Side-chain requirements of a minibinder directed at an SRPBCC domain-containing protein

A surface that mixes proline rings, exposed backbone and acidic side chains poses a chemical problem: a binder must cover the nonpolar parts while compensating any polar group that it deprives of water. The site considered here, on an SRPBCC domain-containing protein from Bacteroidota, is of this kind. Every gain, loss or lack of effect described below is a computational estimate rather than a measurement, as is every structure.

The target sequence is: MKDSRHFIGAKTTKEEMYKAISEPQGLEGWWATSAKGDPEIGKTIALYFKDLTTLKFNYTTLIPYEKLELTCCEGPPQWQDTILTFELEEKEGQVFLTHTHSNIPSGDIESLTYFNTKWTVYLLSLKNFLETGKGTPYPTELKLYHED

The starting minibinder, of 94 residues, is: SARAKNGGFTAEERKQLRKYIRKQIKRHKDDPEEVQGLLNILQVVLMPRPSEAAFERLRNYKAKSAAAREAIQVILAVHGGEMSLAQLRALAAQ

Structure prediction before any mutation:
């Protein structure tokens, strides 16, 4: 199994960043078209990507302002059973986020490459959402390539 | 086959697989669970260069949707060489 790992920093608070990554209204600001769920251990959140897919995650770790873990329980095959881990650290007037997307099969280099690039796009969307109030959730995100 | 080792579909195979799956989505437009299952499977076809591990995940994927389960079998048959392009074209034209 392989991990896709990313790091950003944003001028915000741990509280605001934690709300943005854990609550449906936050996730709609930078990642999903819309979202529904309750941020509680053992509960589920559904992320809707209009006309593309739906991802559903279990809240498997929920340590306020410190750590969030989401385990995919429904989605495309490449997403199934993969794990998203978000870890927050405040330092010198900003909040750093380490994001790990794990449980990706090591032989699936193309999915790993795709996820790695997409997370860069969406985590910069998160940074902009936190710092300006405007992110680029699906379908407004920067596209990886041009389609016919 | 060499295609299986590379993990990809030819451009024509991808076109016909997309056509087939999008037709199934239209046929099930009033059943959200069937539509969502088919959309999730369509993501495998849309991968530019799926690996063998991606197809192994697909083989082990437990789709709730009957249409998605059928679509999985078509995708795997094309990937494994059990369904020819001519057979796929005929299926997608139905």
């Amino acid at each position: 199994m392989k991990d896709s790992r990313h790091f950003i920093g944003a001028k915000t608070t741990k509280e605001e960043m934690y709300k943005a990554i854990s609550e449906p209204q936050g996730l709609e600001g930078w990642w999903a078209t819309s979202a529904k769920g309750d941020p509680e251990i053992g509960k589920t959140i559904a992320l809707y990507f209009k006309d593309l897919t739906t991802l559903k995650f279990n809240y498997t770790t929920l340590i306020p302002y410190e750590k969030l873990e989401l385990t995919c329980c429904e989605g495309p095959p490449q997403w199934q059973d993969t794990i998203l881990t978000f870890e927050l650290e405040e330092k010198e007037g900003q909040v750093f986020l380490t994001h790990t997307h794990s449980n990706i099969p090591s032989g699936d280099i193309e999915s790993l490459t795709y996820f790695n690039t997409k997370w860069t796009v969406y985590l910069l969307s998160l940074k902009n959402f936190l710092e300006t109030g405007k992110g680029t959730p699906y379908p407004t995100e920067l596209k990886l390539y041009h389609e016919d | 086959s060499a295609r299986a080792k590379n993990g990809g579909f030819t451009a024509e195979e991808r076109k016909q697989l997309r056509k087939y799956i999008r037709k199934q989505i239209k046929r099930h437009k009033d059943d959200p669970e069937e539509v969502q299952g088919l959309l999730n499977i369509l993501q495998v076809v849309l991968m530019p260069r799926p690996s063998e591990a991606a197809f192994e995940r697909l083989r082990n994927y437990k789709a709730k949707s009957a249409a998605a389960r059928e679509a999985i079998q078509v995708i795997l048959a094309v990937h494994g060489g059990e369904m020819s392009l001519a057979q796929l074209r005929a299926l997608a034209a139905q």

The binder engages the site mainly through helices 3 and 4 and the loop after each. Helix 3 runs from the target strand at Leu52 to Thr54 across Gly75, Pro76 and Pro77, while helix 4 reaches the target loop at Pro105 to Asp108. Each variant is made from, and compared with, the best design so far, called the reference, which is initially the starting design.

The mutation N40Y is predicted to destabilize the complex severely. In the reference, Asn40 of helix 3 forms a hydrogen bond to target Thr53 and lies against Gly75 and Pro76. With tyrosine there, the binder cannot be placed reliably on the target. A plausible reading is that the ring is too large for a space suited to a short amide.

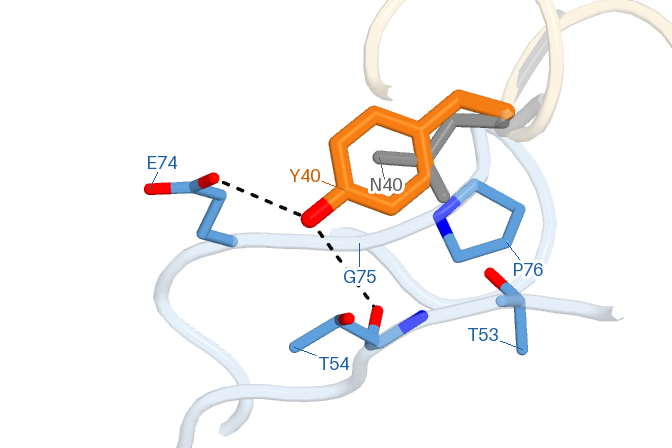
N40Y beside target Thr53, Gly75 and Pro76, with the old side chain in gray, the new one in orange and target residues in blue. These views use one predicted model apiece and draw its polar contacts as dashes; a bond that most other predictions lack is treated as absent in the text.

Together, Q36S, Q43G and S51D are predicted to be strongly deleterious. On helix 3, Gln36 normally hydrogen bonds to target Thr54 and Gln43 to the backbone of Leu52, while Ser51 in the following loop bonds to target Asp108. The variant has no well-defined binding mode. Shorter reach, a helix loosened by glycine and repulsion between aspartates could each contribute.

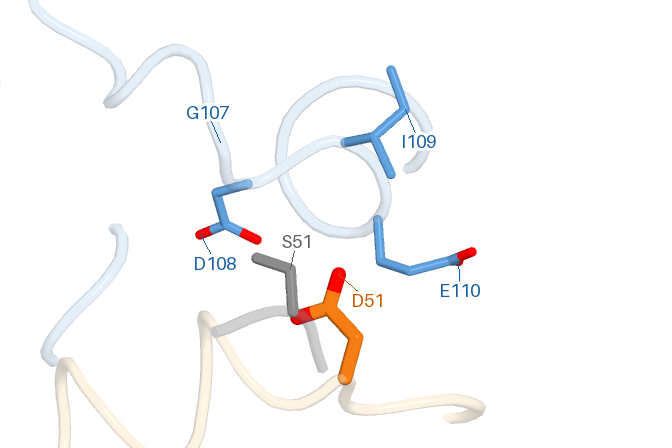
S51D and the target segment from Gly107 to Glu110.

N40L is predicted to be very harmful. Leucine is close to asparagine in size but cannot supply the side-chain hydrogen bond to target Thr53, and no dependable model of the complex emerges. Bulk alone is therefore unlikely to explain the sensitivity of position 40, where polarity also seems to matter.

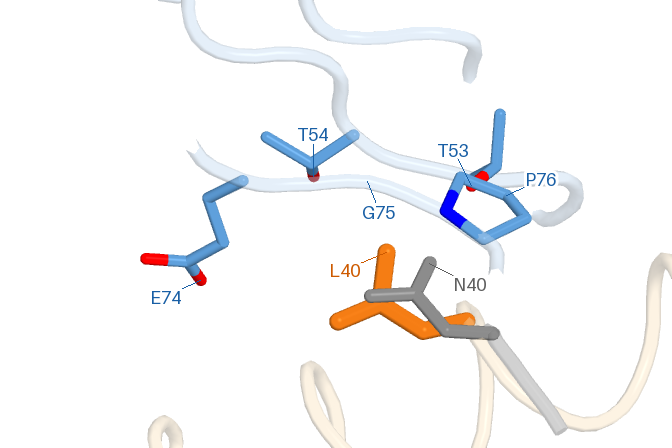
N40L near target Thr53, Gly75 and Pro76.

Pairing N40V with M47Y is predicted to destabilize the complex greatly. Valine removes the amide that bonds to target Thr53 and is less suited to a helix, while tyrosine replaces a loop methionine that rests on target Gln78. The binder's position becomes uncertain. The result agrees with the other replacements of Asn40, although M47Y may share responsibility.

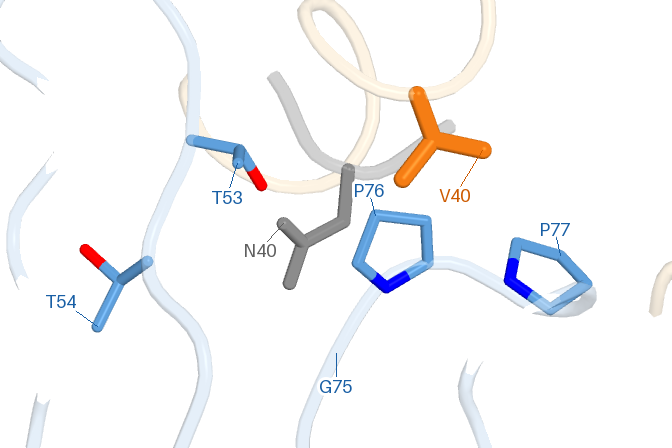
N40V with target Thr53, Thr54 and Gly75 to Pro77.

For L58W, the predicted effect is strongly deleterious. Leu58 of helix 4 only grazes target Pro77, yet tryptophan leaves the binder without a credible placement. The indole may crowd either the proline or the binder's own helices, so a light contact need not imply spare room.

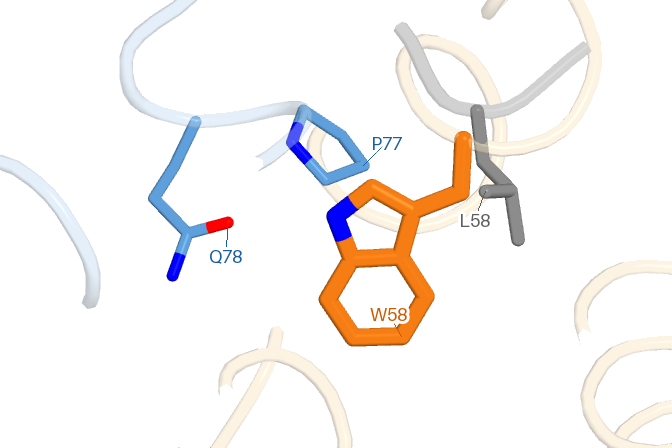
L58W next to target Pro77 and Gln78.

The combination of L39Y, S51T and Y61F is predicted to be harmful. In the reference, Leu39 of helix 3 brushes target Asp51 and Leu52, and Ser51 bonds to target Asp108. Tyr61, in the loop after helix 4, covers target Pro77 and Gln80 and hydrogen bonds to the Gly75 backbone. Phenylalanine lacks the hydroxyl for that bond, but the variant's geometry is too uncertain to single out a cause.

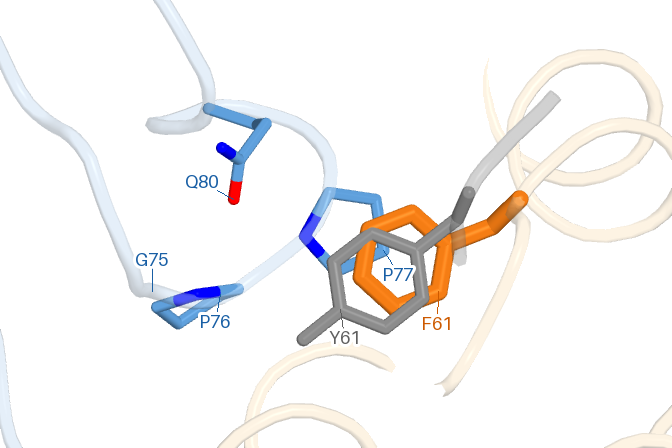
Y61F among target Gly75, Pro76, Pro77 and Gln80.

On its own, Y61S is predicted to destabilize the complex markedly. Serine retains a hydroxyl, but it is probably too short to reach target Gly75 and has no ring to lay over Pro77 and Gln80. No reliable bound arrangement remains, which suggests that the length and aromatic surface of tyrosine help to seat the binder.

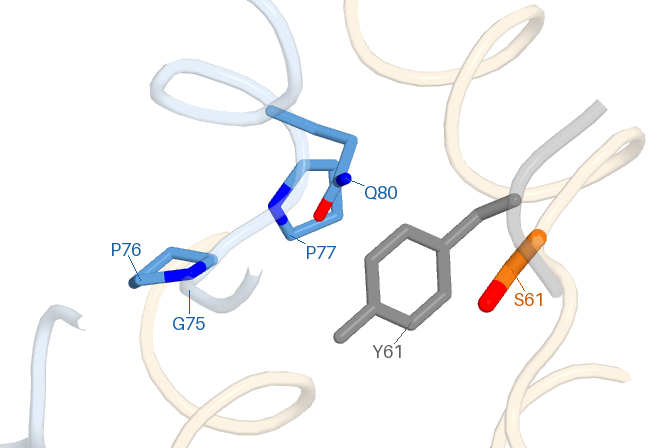
Y61S with target Gly75 to Pro77 and Gln80.

A variant carrying L39W, N40M and Y61N is predicted to be highly deleterious. It enlarges the side chain near target Asp51 and Leu52, removes the amide facing Thr53 and takes the ring away from Pro77. Its contacts cannot be assigned with confidence. Because positions 40 and 61 are each sensitive alone, little can be inferred about Trp39.

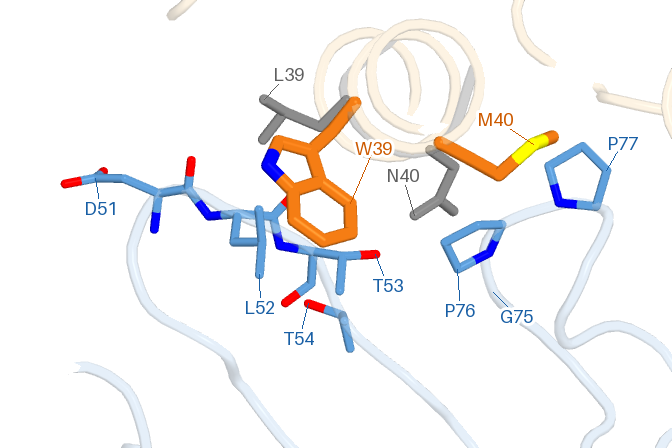
N40M and L39W, superimposed on the reference complex, near target Asp51 to Thr54 and Gly75 to Pro77.

N6K is predicted to be neutral. Position 6 lies in helix 1, where neither asparagine nor lysine makes a persistent contact with the target, so the added charge apparently finds no partner. The starting design remains the reference.

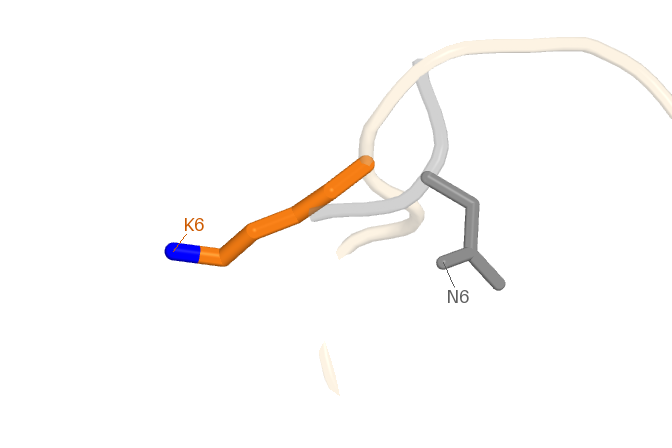
N6K, with the earlier binder superimposed on the variant and no target residue near enough to draw.

Introducing M47Y, A53T and L58M is predicted to destabilize the complex. Tyr47 contacts target Tyr114 in place of Gln78. On helix 4, Thr53 keeps alanine's contacts with target Gly107 and Asp108 and adds a hydrogen bond to the Gly107 backbone, while Met58, like leucine, just reaches target Pro77. Leaving Gln78 may cost more than the new bond returns, but these effects cannot be separated.

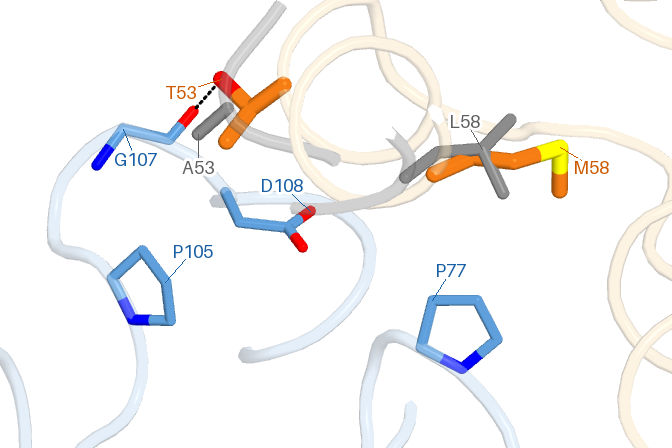
A53T and L58M with target Pro77, Pro105, Gly107 and Asp108.

A54M is predicted to stabilize the complex. Ala54 of helix 4 makes only marginal contact with target Asp108, whereas methionine extends onto Pro77 and Gln78, probably filling vacant space with its flexible, nonpolar chain. Nearby, the backbone of binder Gln43 gains a hydrogen bond to target Gln78, and binder Arg57 exchanges the Gln80 backbone for that of Gln78 and settles against Asp108. The bond from binder Ser51 to Asp108 is lost. This variant becomes the reference.

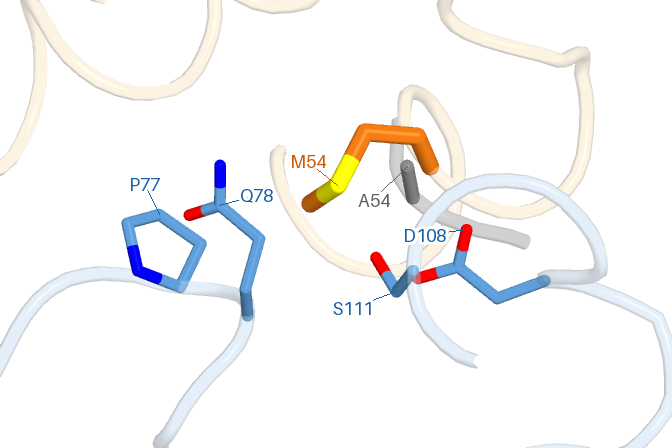
A54M among target Pro77, Gln78, Asp108 and Ser111.

The helix 3 mutations Q36N and L39R are jointly predicted to be beneficial. Asn36 preserves the hydrogen bond to target Thr54 and adds bonds to its backbone and to Glu74. Arg39 turns leucine's glancing contact with target Asp51 into close packing and a salt bridge. Both offer hydrogen-bond donors to an acidic edge of the site, so either could account for the gain. Both are carried forward with Met54.

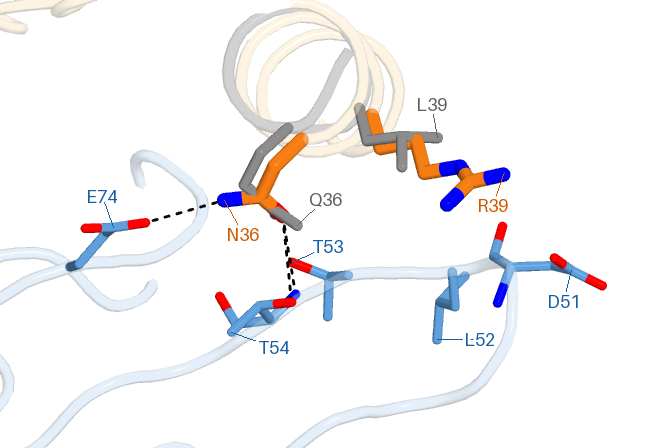
Q36N and L39R alongside target Asp51 to Thr54 and Glu74.

R18K is predicted to be helpful. Arg18 of helix 2 forms a salt bridge with target Asp148, whereas the shorter lysine, of the same charge, scarcely reaches it in this model. The contacts do not explain the improvement. Lys18 joins the reference.

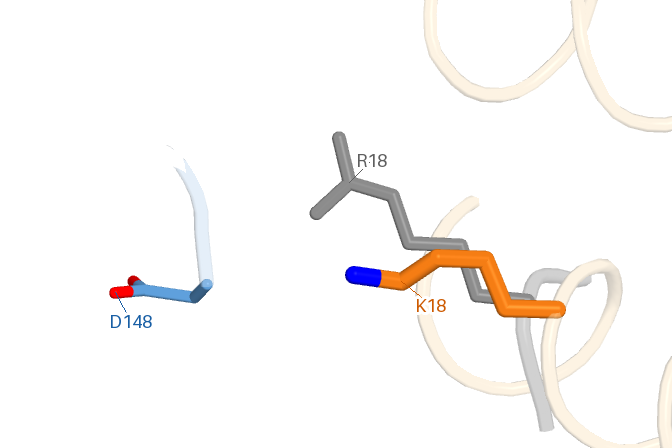
R18K and target Asp148.

With V44I, the prediction is a destabilized complex. Both side chains rest on target Pro77 from helix 3, but with isoleucine, binder Met54 loses contact with Pro77, and both Met47 and the Gln43 backbone lose their hold on target Gln78. The extra methylene group seems to act as a wedge in an already close fit. Valine is retained.

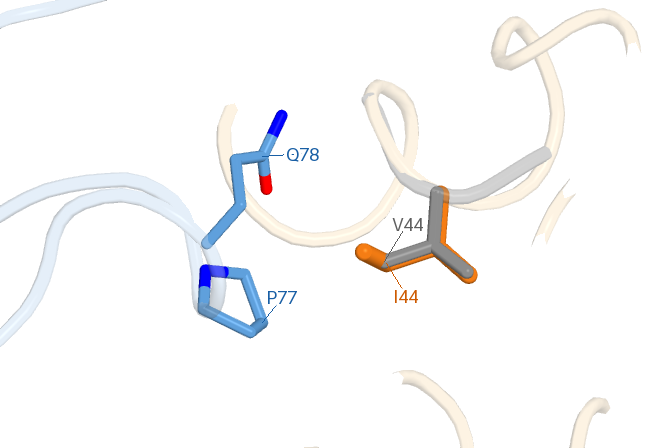
V44I beside target Pro77 and Gln78.

Taken together, K18R, N36Q and A53V are predicted to be deleterious. Arg18 recovers its salt bridge with target Asp148, and Gln36 leans on target Thr54, whereas Asn36 touches Thr54 and Glu74 only lightly in the current reference. Val53 adds contact with target Pro105. At target Asp108, binder Ser51 regains its bond while Arg57 loses its packing. That loss may matter, as may the reversal of R18K; added contacts evidently do not guarantee a better prediction.

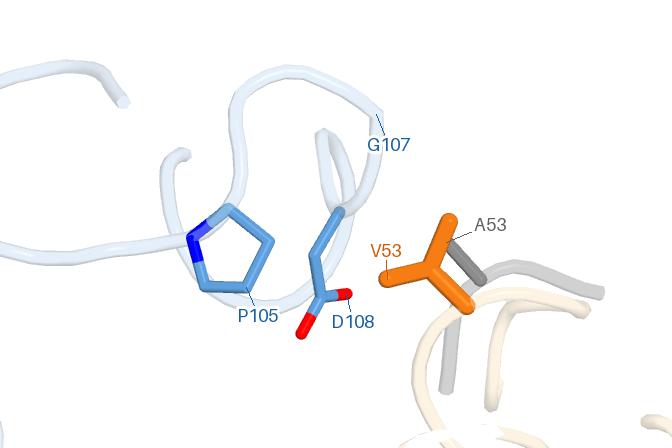
A53V facing target Pro105, Gly107 and Asp108.

The pair N36D and Q43S is predicted to be harmful. Asp36 stays loosely near target Thr54 but no longer meets Glu74, whose like charge may repel it. Ser43 keeps the backbone bond to target Gln78 and adds one through its hydroxyl, but gives up glutamine's bond to Leu52 and its coverage of Leu52 and Pro76. Exposing that nonpolar patch is another possible cost.

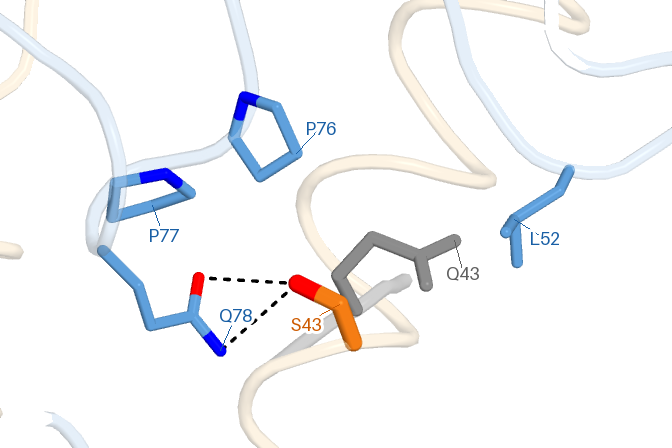
Q43S with target Leu52 and Pro76 to Gln78.

Combining K18R, L58F and K64A is predicted to destabilize the complex substantially. Position 18 remains at the fringe of target Asp148, and Phe58 sits against target Pro77, as Leu58 now does in the reference. Ala64 removes the salt bridge from a binder loop to target Glu74. Binder Ser51 and Arg57 gain contacts with Asp108 and Gln80, respectively, but Arg39 loses a bond to the Asp51 backbone, and Gln43 loses its packing on Leu52 and its bond to Gln78. The missing charge, the larger ring or both may displace helix 3.

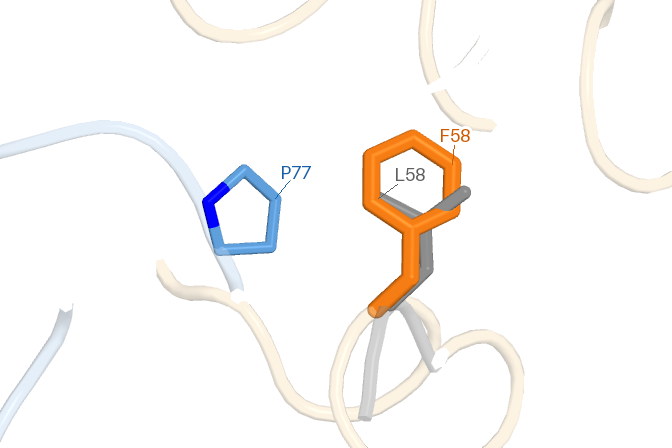
L58F next to target Pro77.

The mutations F9L, Q43M and L46K are together predicted to stabilize the complex. Loop position 9 has no lasting target contact before or after. Met43 forgoes the hydrogen bond to target Leu52 but covers Leu52 and Pro76 with a nonpolar chain and keeps its backbone bond to Gln78. Further along helix 3, Lys46 replaces a faint contact with target Tyr145 by a salt bridge to Glu147. Binder Asn36 also bonds to target Glu74 again, and Met47 reaches target Glu110. Better matching of both nonpolar surface and charge is a reasonable explanation, although no mutation is isolated. All three are kept.

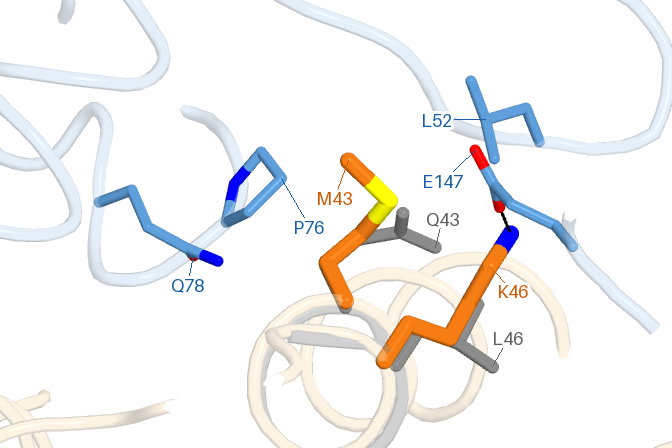
Q43M and L46K with target Leu52, Pro76, Gln78 and Glu147.

This variant is the best design overall, carrying F9L, R18K, Q36N, L39R, Q43M, L46K and A54M. Its interface is modelled with confidence, and it is predicted to be a large improvement on the start.

Its sequence is: SARAKNGGLTAEERKQLKKYIRKQIKRHKDDPEEVNGLRNILMVVKMPRPSEAMFERLRNYKAKSAAAREAIQVILAVHGGEMSLAQLRALAAQ

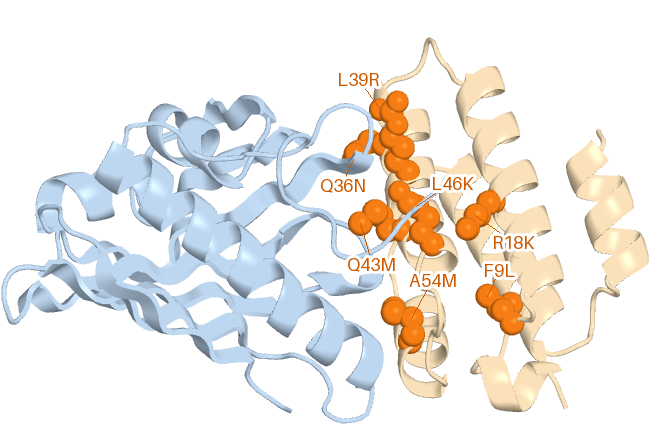
The whole final complex, with the target in pale blue, the binder in pale orange and side chains that differ from the start as orange spheres.

The predictions favor a binder that fits closely around target Gly75 to Gln78. This center is carried by the short amide of Asn40, which bonds to target Thr53, by the ring and hydroxyl of Tyr61, and by nonpolar Ile41, Val44 and Met54 around target Pro77. Met47 covers target Gln78, and Arg57 bonds to the adjacent target backbone while pairing with Asp108. Position 43 appears to need enough length to span target Leu52 and Pro76, and small Ala53 lies against the Gly107 loop.

Around this center, the predictions favor donors and positive charges aimed at particular acidic groups. In the final model, binder Arg39 meets target Asp51, Asn36 and Lys64 meet Glu74, Lys46 meets Glu147, Arg49 meets Glu110, and Lys18 and Arg22 both form salt bridges with Asp148. Single mutations argue against tyrosine or leucine at binder position 40, serine at 61, isoleucine at 44 and tryptophan at 58. Combined mutations argue, less directly, against shortening residue 43, removing the charge of Lys64, enlarging Ala53 or placing aspartate at 36 or 51, close to the target's own carboxylates.